Reworking a Nanobody Against a Putative Methyltransferase, Step by Step

The target is a putative methyltransferase from the bacterium Sandaracinus amylolyticus, and the sequence used here may be only one domain of it. Methyltransferases move methyl groups from one molecule to another. The binder is a nanobody, a single antibody domain of 113 residues that reaches its target mainly through three loops, CDR1, CDR2 and CDR3. Both chains are numbered sequentially from their first residue. All structures and binding outcomes below are computational estimates drawn from predicted interfaces; nothing has been measured.

Target sequence: MAKPRARDPEETPPFERVQALVKRIPRGRVATYGQLSRMIDGRLTPVGVGWAIRAASDAIPWQRVVGAKGRISTEREHPGLQREMLESEGVRFDDEGRVDLERHGWEPSVR
Starting nanobody sequence: QVQLVESGGGLVQPGRSLRLSCAASGYTLSTKVVAWYRQAPGKQRELVASILSSGTTNYADSVKGRFTISRDNGKNTVYLQMNSLKPEDTAVYYCNVNISEYWGQGTQVTVSS

Predicted structure:
């Protein structure tokens, strides 16, 4: 998994593409797993995007990736941490514990 | 591989103090998010305290003013100073870096008369 694959010899491995995209998310902004999946042309499902992020979690701002409609992709094993990190970045949460994607959603400027 | 070792737990009377340590070997903690969690029997694991890469600290409401998380980069160690311990603080305490899937054995803290 960490080494290049020969699925399409001219394509960057999809894990690396996701990880590079996550590094581009600015402080105070979030992207959804589905958004990242679409940005790599569906080469990974949203679940697969999650695995790519976990594989590099100590090197990328993983806290800036959330679930559909801004739901905290709270790892059952790491309760509360993602929200605390996002709040320290100025991210606001609604009464249901979701990130307001209209306010905090990442809108990449140019391809 | 990341190896984190929790230590410093024990059996203490209410009102006493303990200092927990989270030591790493082969992995630098100085720029990482490190968090202490605890889990009592029959309860879910809960976040107790965190120290972010920026140095910002956060605490669960139940421990604010009593617990302090700190980092000693020279010893590659994160500490949880626990003062004014209460029976409700009884739990196994774990440290974790970022969202690592690897959890150590933790260190038991028991607060009882």
């Amino acid at each position: 998994m960490a080494k290049p694959r020969a699925r399409d010899p001219e394509e960057t491995p999809p894990f690396e593409r996701v990880q590079a995209l996550v590094k581009r998310i600015p402080r105070g902004r979030v992207a959804t797993y589905g958004q990242l999946s679409r940005m790599i042309d569906g080469r990974l499902t949203p679940v697969g995007v999650g695995w790519a992020i976990r594989a590099a979690s100590d090197a990328i701002p993983w806290q800036r990736v959330v679930g559909a409609k801004g739901r905290i992709s709270t790892e059952r094993e790491h309760p509360g941490l993602q929200r605390e990190m996002l709040e320290s970045e100025g991210v606001r949460f609604d009464d249901e514990g979701r990130v307001d994607l209209e306010r905090h959603g990442w809108e990449p400027s140019v391809r | 591989q990341v190896q984190l070792v929790e230590s410093g737990g024990g059996l203490v009377q209410p009102g006493r103090s303990l200092r927990l340590s989270c030591a790493a070997s082969g992995y630098t903690l100085s720029t990482k998010v490190v968090a202490w969690y605890r889990q009592a029997p029959g309860k879910q694991r809960e976040l107790v305290a965190s120290i972010l890469s920026s140095g910002t600290t956060n605490y669960a409401d139940s421990v604010k003013g009593r617990f302090t998380i700190s980092r000693d980069n020279g010893k590659n160690t994160v500490y949880l100073q626990m003062n004014s311990l209460k029976p409700e603080d009884t739990a196994v305490y774990y440290c974790n870096v970022n969202i690592s899937e690897y959890w150590g054995q933790g260190t038991q803290v028991t607060v009882s008369s």

The site on the target combines helix residues (R54, L81, E84, M85, S88) with loop residues (S57, D58, W62, T74, E77, H78, P79, G80). It offers acidic groups at D58 and E84, a basic one at R54, greasy surface at L81 and M85, and aromatic rings at W62 and H78. Each step below changes the running best, meaning the best design so far. Try to guess each outcome before reading it.

Step 1. Three replacements come together: Y27F in CDR1, with N98D and E101Q in CDR3. In the starting model, the binder's Y27 hydrogen-bonds to target D58, N98 has marginal contact around S57, D58 and W62, and E101 forms a salt bridge with R54. The interface with the target after Y27F, N98D and E101Q is plausibly less stable, so the start remains the running best. F27 and Q101 have no steady contact, and D98 gains nothing. Losing a hydrogen bond and a charge pair may explain the drop, though the three effects cannot be separated.

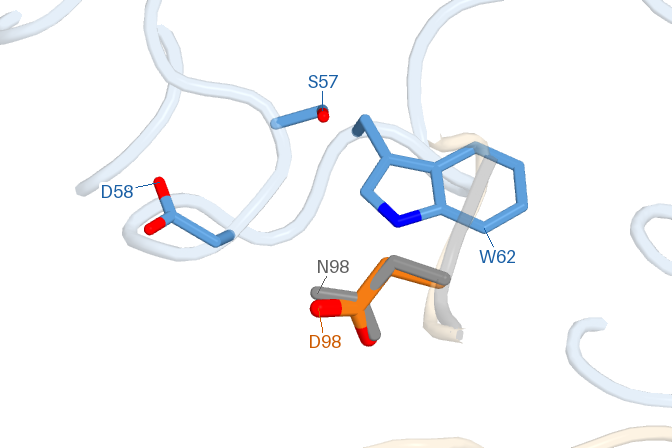
Close-up of N98D, with the old side chain in gray, the new one in orange and target residues S57, D58 and W62 in blue. Here and below, any dashes link polar atoms that lie close in one sampled model; the description keeps to bonds found in a majority of the models.

Step 2. The replacement is S100T in CDR3. S100 uses its backbone to hydrogen-bond with target H78. S100T on the target: probable impairment, and the running best stays as it was. T100 keeps the same backbone hydrogen bond, so the listed contacts do not explain the result.

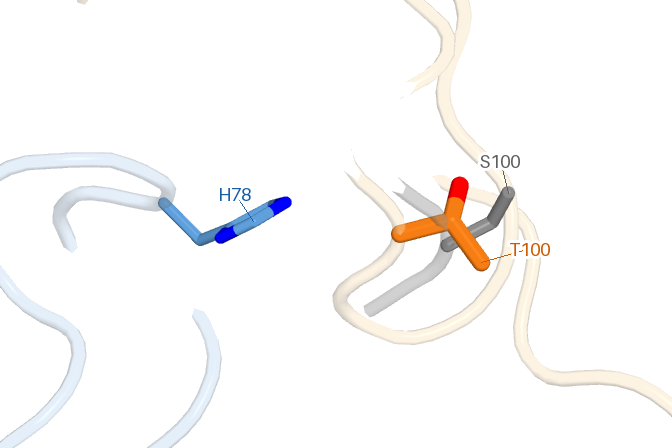
Close-up of S100T beside target residue H78.

Step 3. Two CDR2 replacements are made, S53T and N58L. S53 has no steady contact with the target, while N58 lies against E84. The S53T, N58L variant, modelled in complex with the target, is seemingly a stronger binder, and both replacements carry forward. L58 still lies against E84 and now reaches S88 too, while nearby S50 loses its hydrogen bond to E84. The larger nonpolar side chain may bury more surface, but T53 still touches nothing steadily, and the pair was not tested apart.

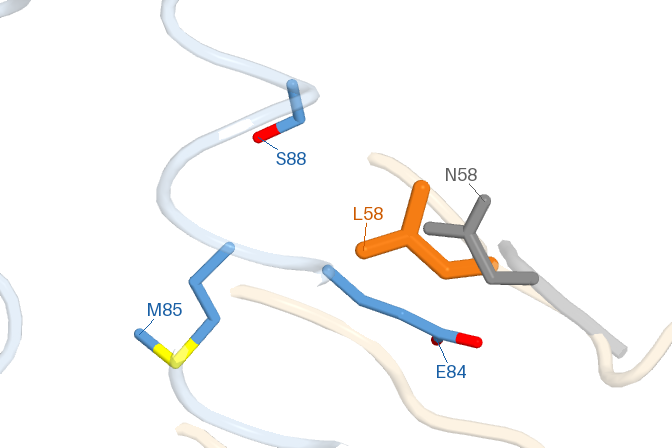
Close-up of N58L with target residues E84, M85 and S88.

Step 4. The replacement is V33Y in CDR1. V33 nestles against target L81 and M85. The interface with the target after V33Y is plausibly much less stable, and the running best is kept. The model gives no dependable placement for Y33, so its contacts cannot be read. One inference is that a bulky ring with a polar hydroxyl fits poorly where a small nonpolar side chain sat.

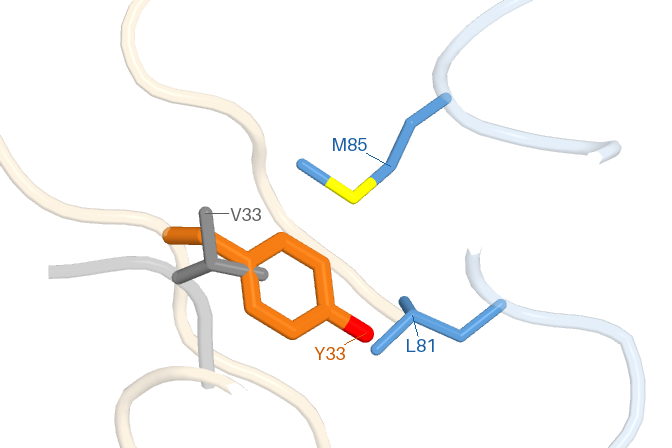
Close-up of V33Y with target residues L81 and M85.

Step 5. The replacement is Y27R in CDR1, at the residue whose hydrogen bond reaches target D58. Y27R on the target: probable wash, so the running best keeps Y27. R27 forms a salt bridge with D58. A positive charge suits this acidic residue, and one polar link has apparently been traded for another of similar predicted worth.

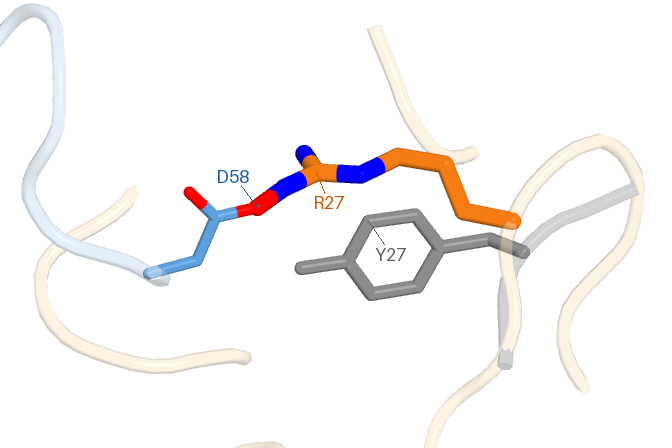
Close-up of Y27R with target residue D58.

Step 6. Two CDR2 replacements are paired, L52G and L58M. L52 lies against target M85, and L58 against E84 and S88. The L52G, L58M variant, modelled in complex with the target, is seemingly a far weaker binder, and neither replacement is kept. Its placement on the target is unreliable, so no new contacts can be described. Glycine's lack of a side chain may leave M85 uncovered, but this pair alone cannot assign the blame.

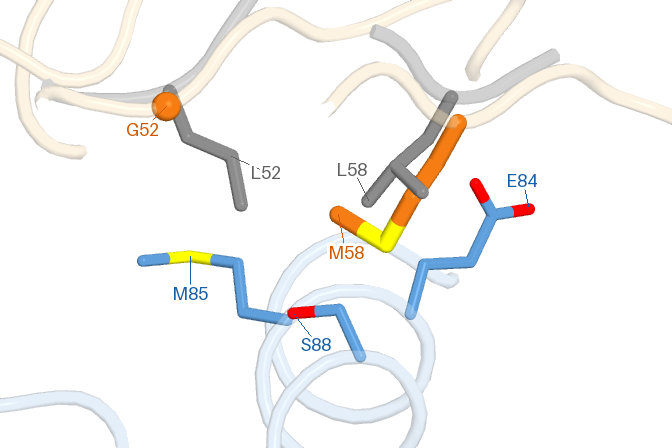
Close-up of L58M and L52G with target residues E84, M85 and S88.

Step 7. The replacement is N98W in CDR3. N98 makes slight contact with target S57, D58, W62, H78 and L81. The interface with the target after N98W is plausibly much less stable, and N98 stays in the running best. No trustworthy arrangement emerges for W98. Its large ring system may simply be too big for this spot.

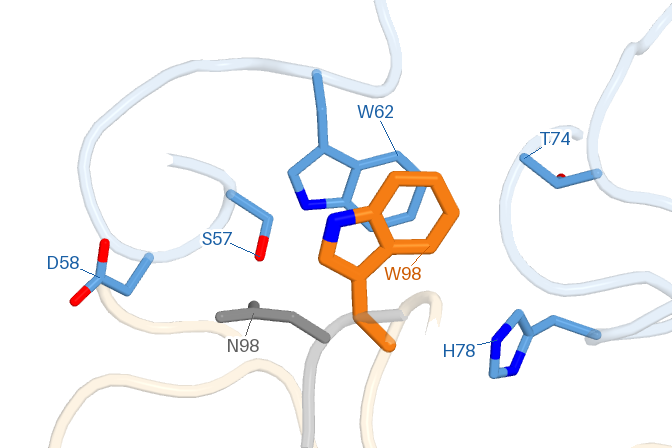
Close-up of N98W with target residues S57, D58, W62, T74 and H78.

Step 8. The replacement is N98S, at the same CDR3 position and with the same slight contacts beforehand. N98S on the target: probable improvement, and S98 enters the running best. The S98 side chain hydrogen-bonds to the backbone of S57 and to W62, and rests against D58. Neighboring I99 also gains contact with T74. A small polar side chain seems able to settle among these groups.

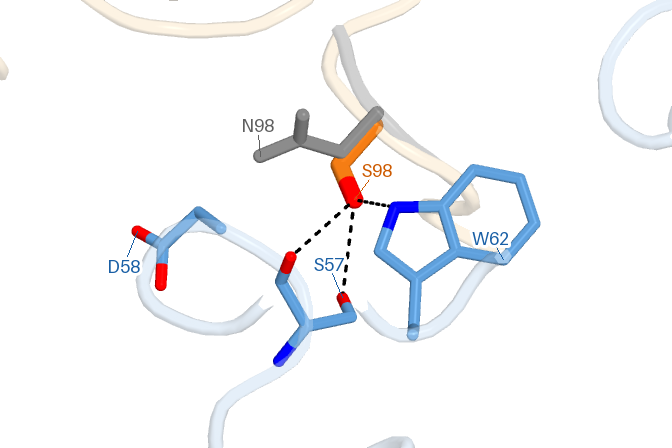
Close-up of N98S with target residues S57, D58 and W62.

Step 9. Three replacements come together: L52R in CDR2, with S98Y and S100N in CDR3. L52 covers target M85, S98 holds S57, D58 and W62, and S100 bonds to H78 through its backbone. The L52R, S98Y, S100N variant, modelled in complex with the target, is seemingly a far weaker binder, and the running best is unchanged. The predicted placement is too uncertain to show contacts. A charge near M85 and a bulky ring at 98 are both plausible causes, but they are not separated.

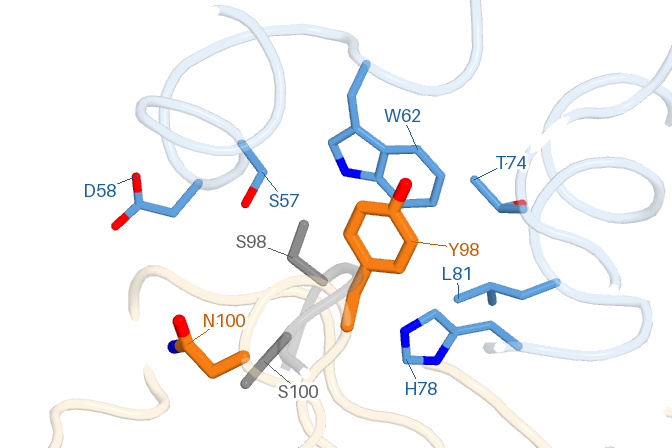
Close-up of S98Y and S100N with target residues S57, D58, W62, T74, H78 and L81.

Step 10. The replacements are K32Y in CDR1, with S98G and I99P in CDR3. K32 lies against target D58, S98 makes its polar contacts with S57, D58 and W62, and I99 sits against S57, W62, T74 and H78, with a backbone hydrogen bond to H78. The interface with the target after K32Y, S98G and I99P is plausibly much less stable, and none is kept. Again the pose is unreliable. Glycine removes the S98 hydroxyl, and proline lacks the backbone N-H of other residues, so either could contribute.

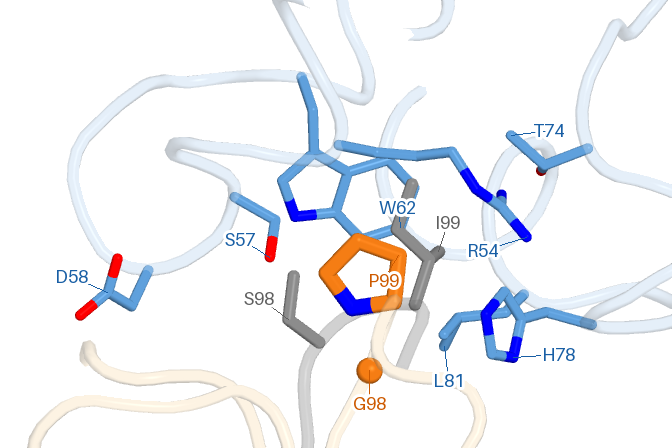
Close-up of I99P and S98G with target residues R54, S57, D58, W62, T74, H78 and L81.

Step 11. The replacements are L58F and Y59F in CDR2, with I99D in CDR3. L58 touches target E84 and S88, Y59 has only slight contact with E84, and I99 fills its place among S57, W62, T74 and H78. L58F, Y59F and I99D on the target: probable large impairment, so the running best stands. No new contacts can be trusted. Putting a negative charge where a nonpolar side chain sat is a likely contributor, though not an isolated one.

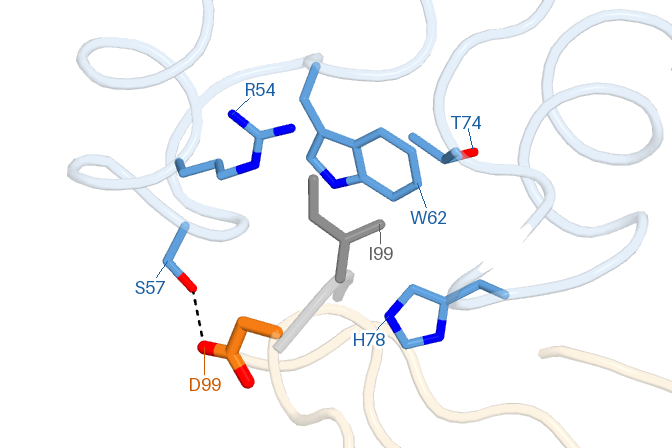
Close-up of I99D with target residues R54, S57, W62, T74 and H78.

Step 12. Two CDR3 replacements are made, S98K and S100Y. S98 hydrogen-bonds to target S57 and W62 and rests against D58; S100 bonds to H78 through its backbone. The S98K, S100Y variant, modelled in complex with the target, is seemingly a far weaker binder, and both serines remain. The model settles on no dependable pose. Both newcomers are much larger than serine, which may crowd the site, despite the possible attraction between lysine and D58.

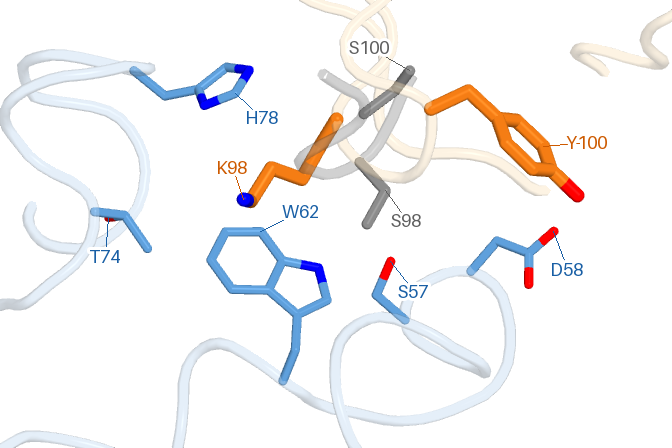
Close-up of S98K and S100Y with target residues S57, D58, W62, T74 and H78.

Step 13. The replacement is I99V in CDR3. I99 touches target S57, W62, T74 and H78, and its backbone bonds to H78. The interface with the target after I99V is plausibly much less stable, and I99 stays. V99 keeps the backbone bond and its contacts with W62 and H78, but loses S57 and T74. Next door, S98 loses both side-chain hydrogen bonds and gains one from its backbone to S57. Valine is slightly smaller, and that may be enough to loosen the fit.

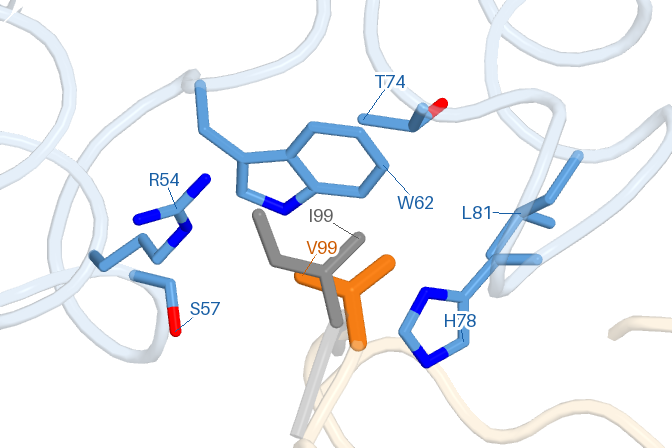
Close-up of I99V with target residues R54, S57, W62, T74, H78 and L81.

Step 14. The replacement is S98F in CDR3, where S98 bonds to target S57 and W62 and rests against D58. S98F on the target: probable large impairment, and S98 is retained. F98 does find contacts, with W62, T74, H78 and L81, and K32 gains a salt bridge with D58. Yet the serine's hydrogen bonds disappear, as do Y27's bond to D58, V33's contact with M85 and I99's with W62. The bulky ring may win its own contacts at its neighbors' expense.

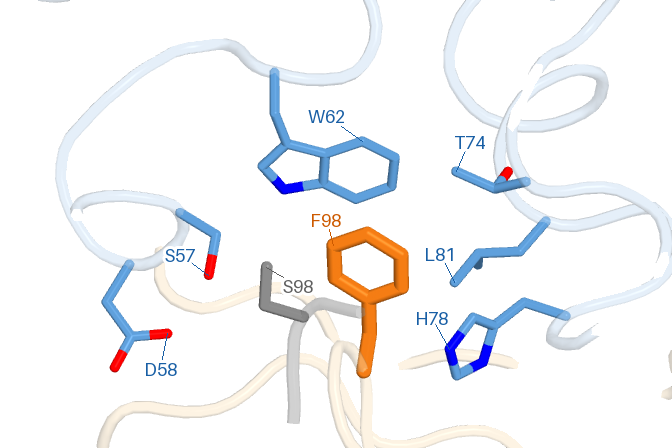
Close-up of S98F with target residues S57, D58, W62, T74, H78 and L81.

Step 15. The replacement is L52G in CDR2, this time alone. L52 lies against target M85. The L52G variant, modelled in complex with the target, is seemingly a far weaker binder, and L52 stays. G52 has no steady contact, and V33 loses its touch on L81. Removing a nonpolar side chain probably leaves a gap beside M85.

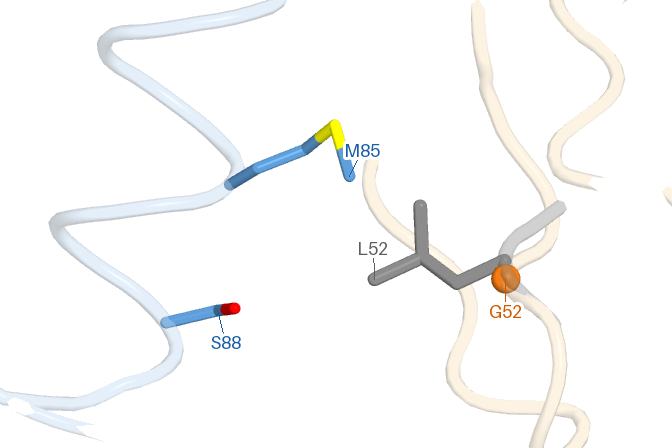
Close-up of L52G with target residues M85 and S88.

Step 16. Three replacements come together: S50I and T53S in CDR2, and E101G in CDR3. In the running best, S50 only grazes target L81 and E84, T53 touches nothing steadily, and E101 has slight contact with R54 in place of its original salt bridge. The interface with the target after S50I, T53S and E101G is plausibly more stable, and all three carry forward. I50 now lies firmly against L81 and E84, and I99 gains a backbone hydrogen bond to R54, while V33 loses L81. Added nonpolar contact at 50 is a reasonable explanation, but not an isolated one.

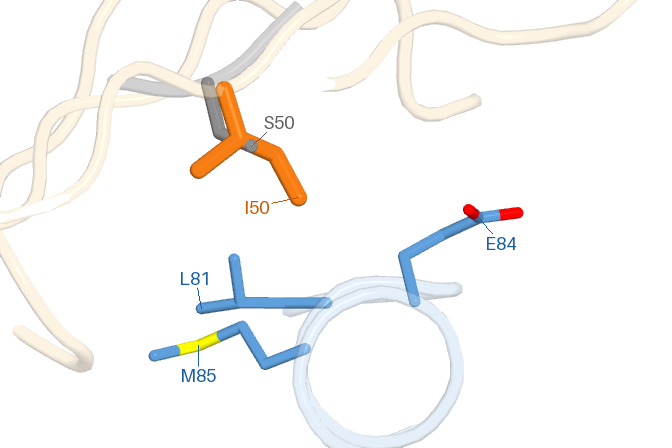
Close-up of S50I with target residues L81, E84 and M85.

Step 17. Two CDR2 replacements are made, I50Y and L52W. I50 covers target L81 and E84, and L52 covers M85. I50Y and L52W on the target: probable large impairment, so the running best is unchanged. No reliable pose appears. Two large aromatic side chains may be more than this surface can accommodate.

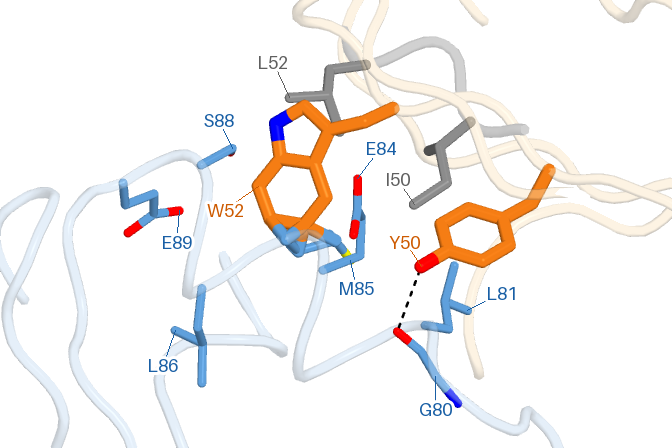
Close-up of L52W and I50Y with target residues G80, L81, E84, M85, L86, S88 and E89.

The overall best is therefore the design from step 16, predicted to bind far better than the start. It differs by S50I, N58L, N98S and E101G; position 53 has returned to serine.

Final nanobody sequence: QVQLVESGGGLVQPGRSLRLSCAASGYTLSTKVVAWYRQAPGKQRELVAIILSSGTTLYADSVKGRFTISRDNGKNTVYLQMNSLKPEDTAVYYCNVSISGYWGQGTQVTVSS

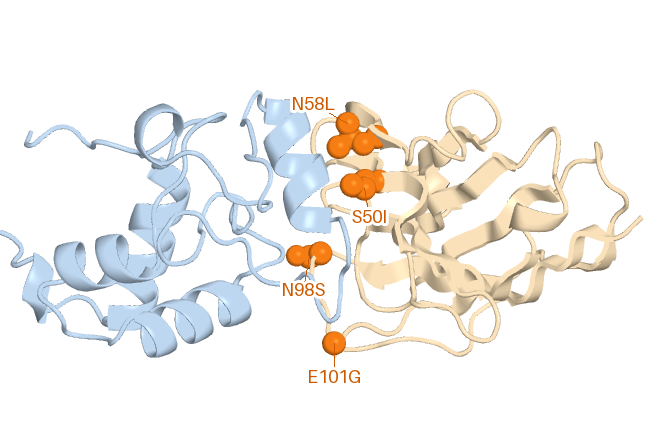
The whole final complex, with the target in pale blue, the nanobody in pale orange, and side chains that differ from the start as orange spheres.

What does this target want from a binder? The predictions favor a close-fitting nonpolar patch from CDR1 and CDR2 against target L81, E84, M85 and S88. V33 and L52 look important: V33Y and L52G each cost much on their own. I50 and L58 arrived in improving combinations, so their individual value is likely but unproven.

In CDR3, the predictions favor a small polar side chain at 98. Serine beat asparagine, while tryptophan and phenylalanine alone did far worse. Position 99 favors isoleucine, since even valine was costly. Position 100 favors serine, although the contacts do not say why.

At 27, a side chain that can bond to D58 seems useful, and tyrosine and arginine look interchangeable. Position 101 is unresolved: glutamine came in a losing combination and glycine in a winning one. Y37, L47, N96 and W103 also contact the target but were never varied, so their importance is untested. Above all, the predictions advise against bulky aromatics at 33 and 98, and against trimming the nonpolar side chains at 52 and 99.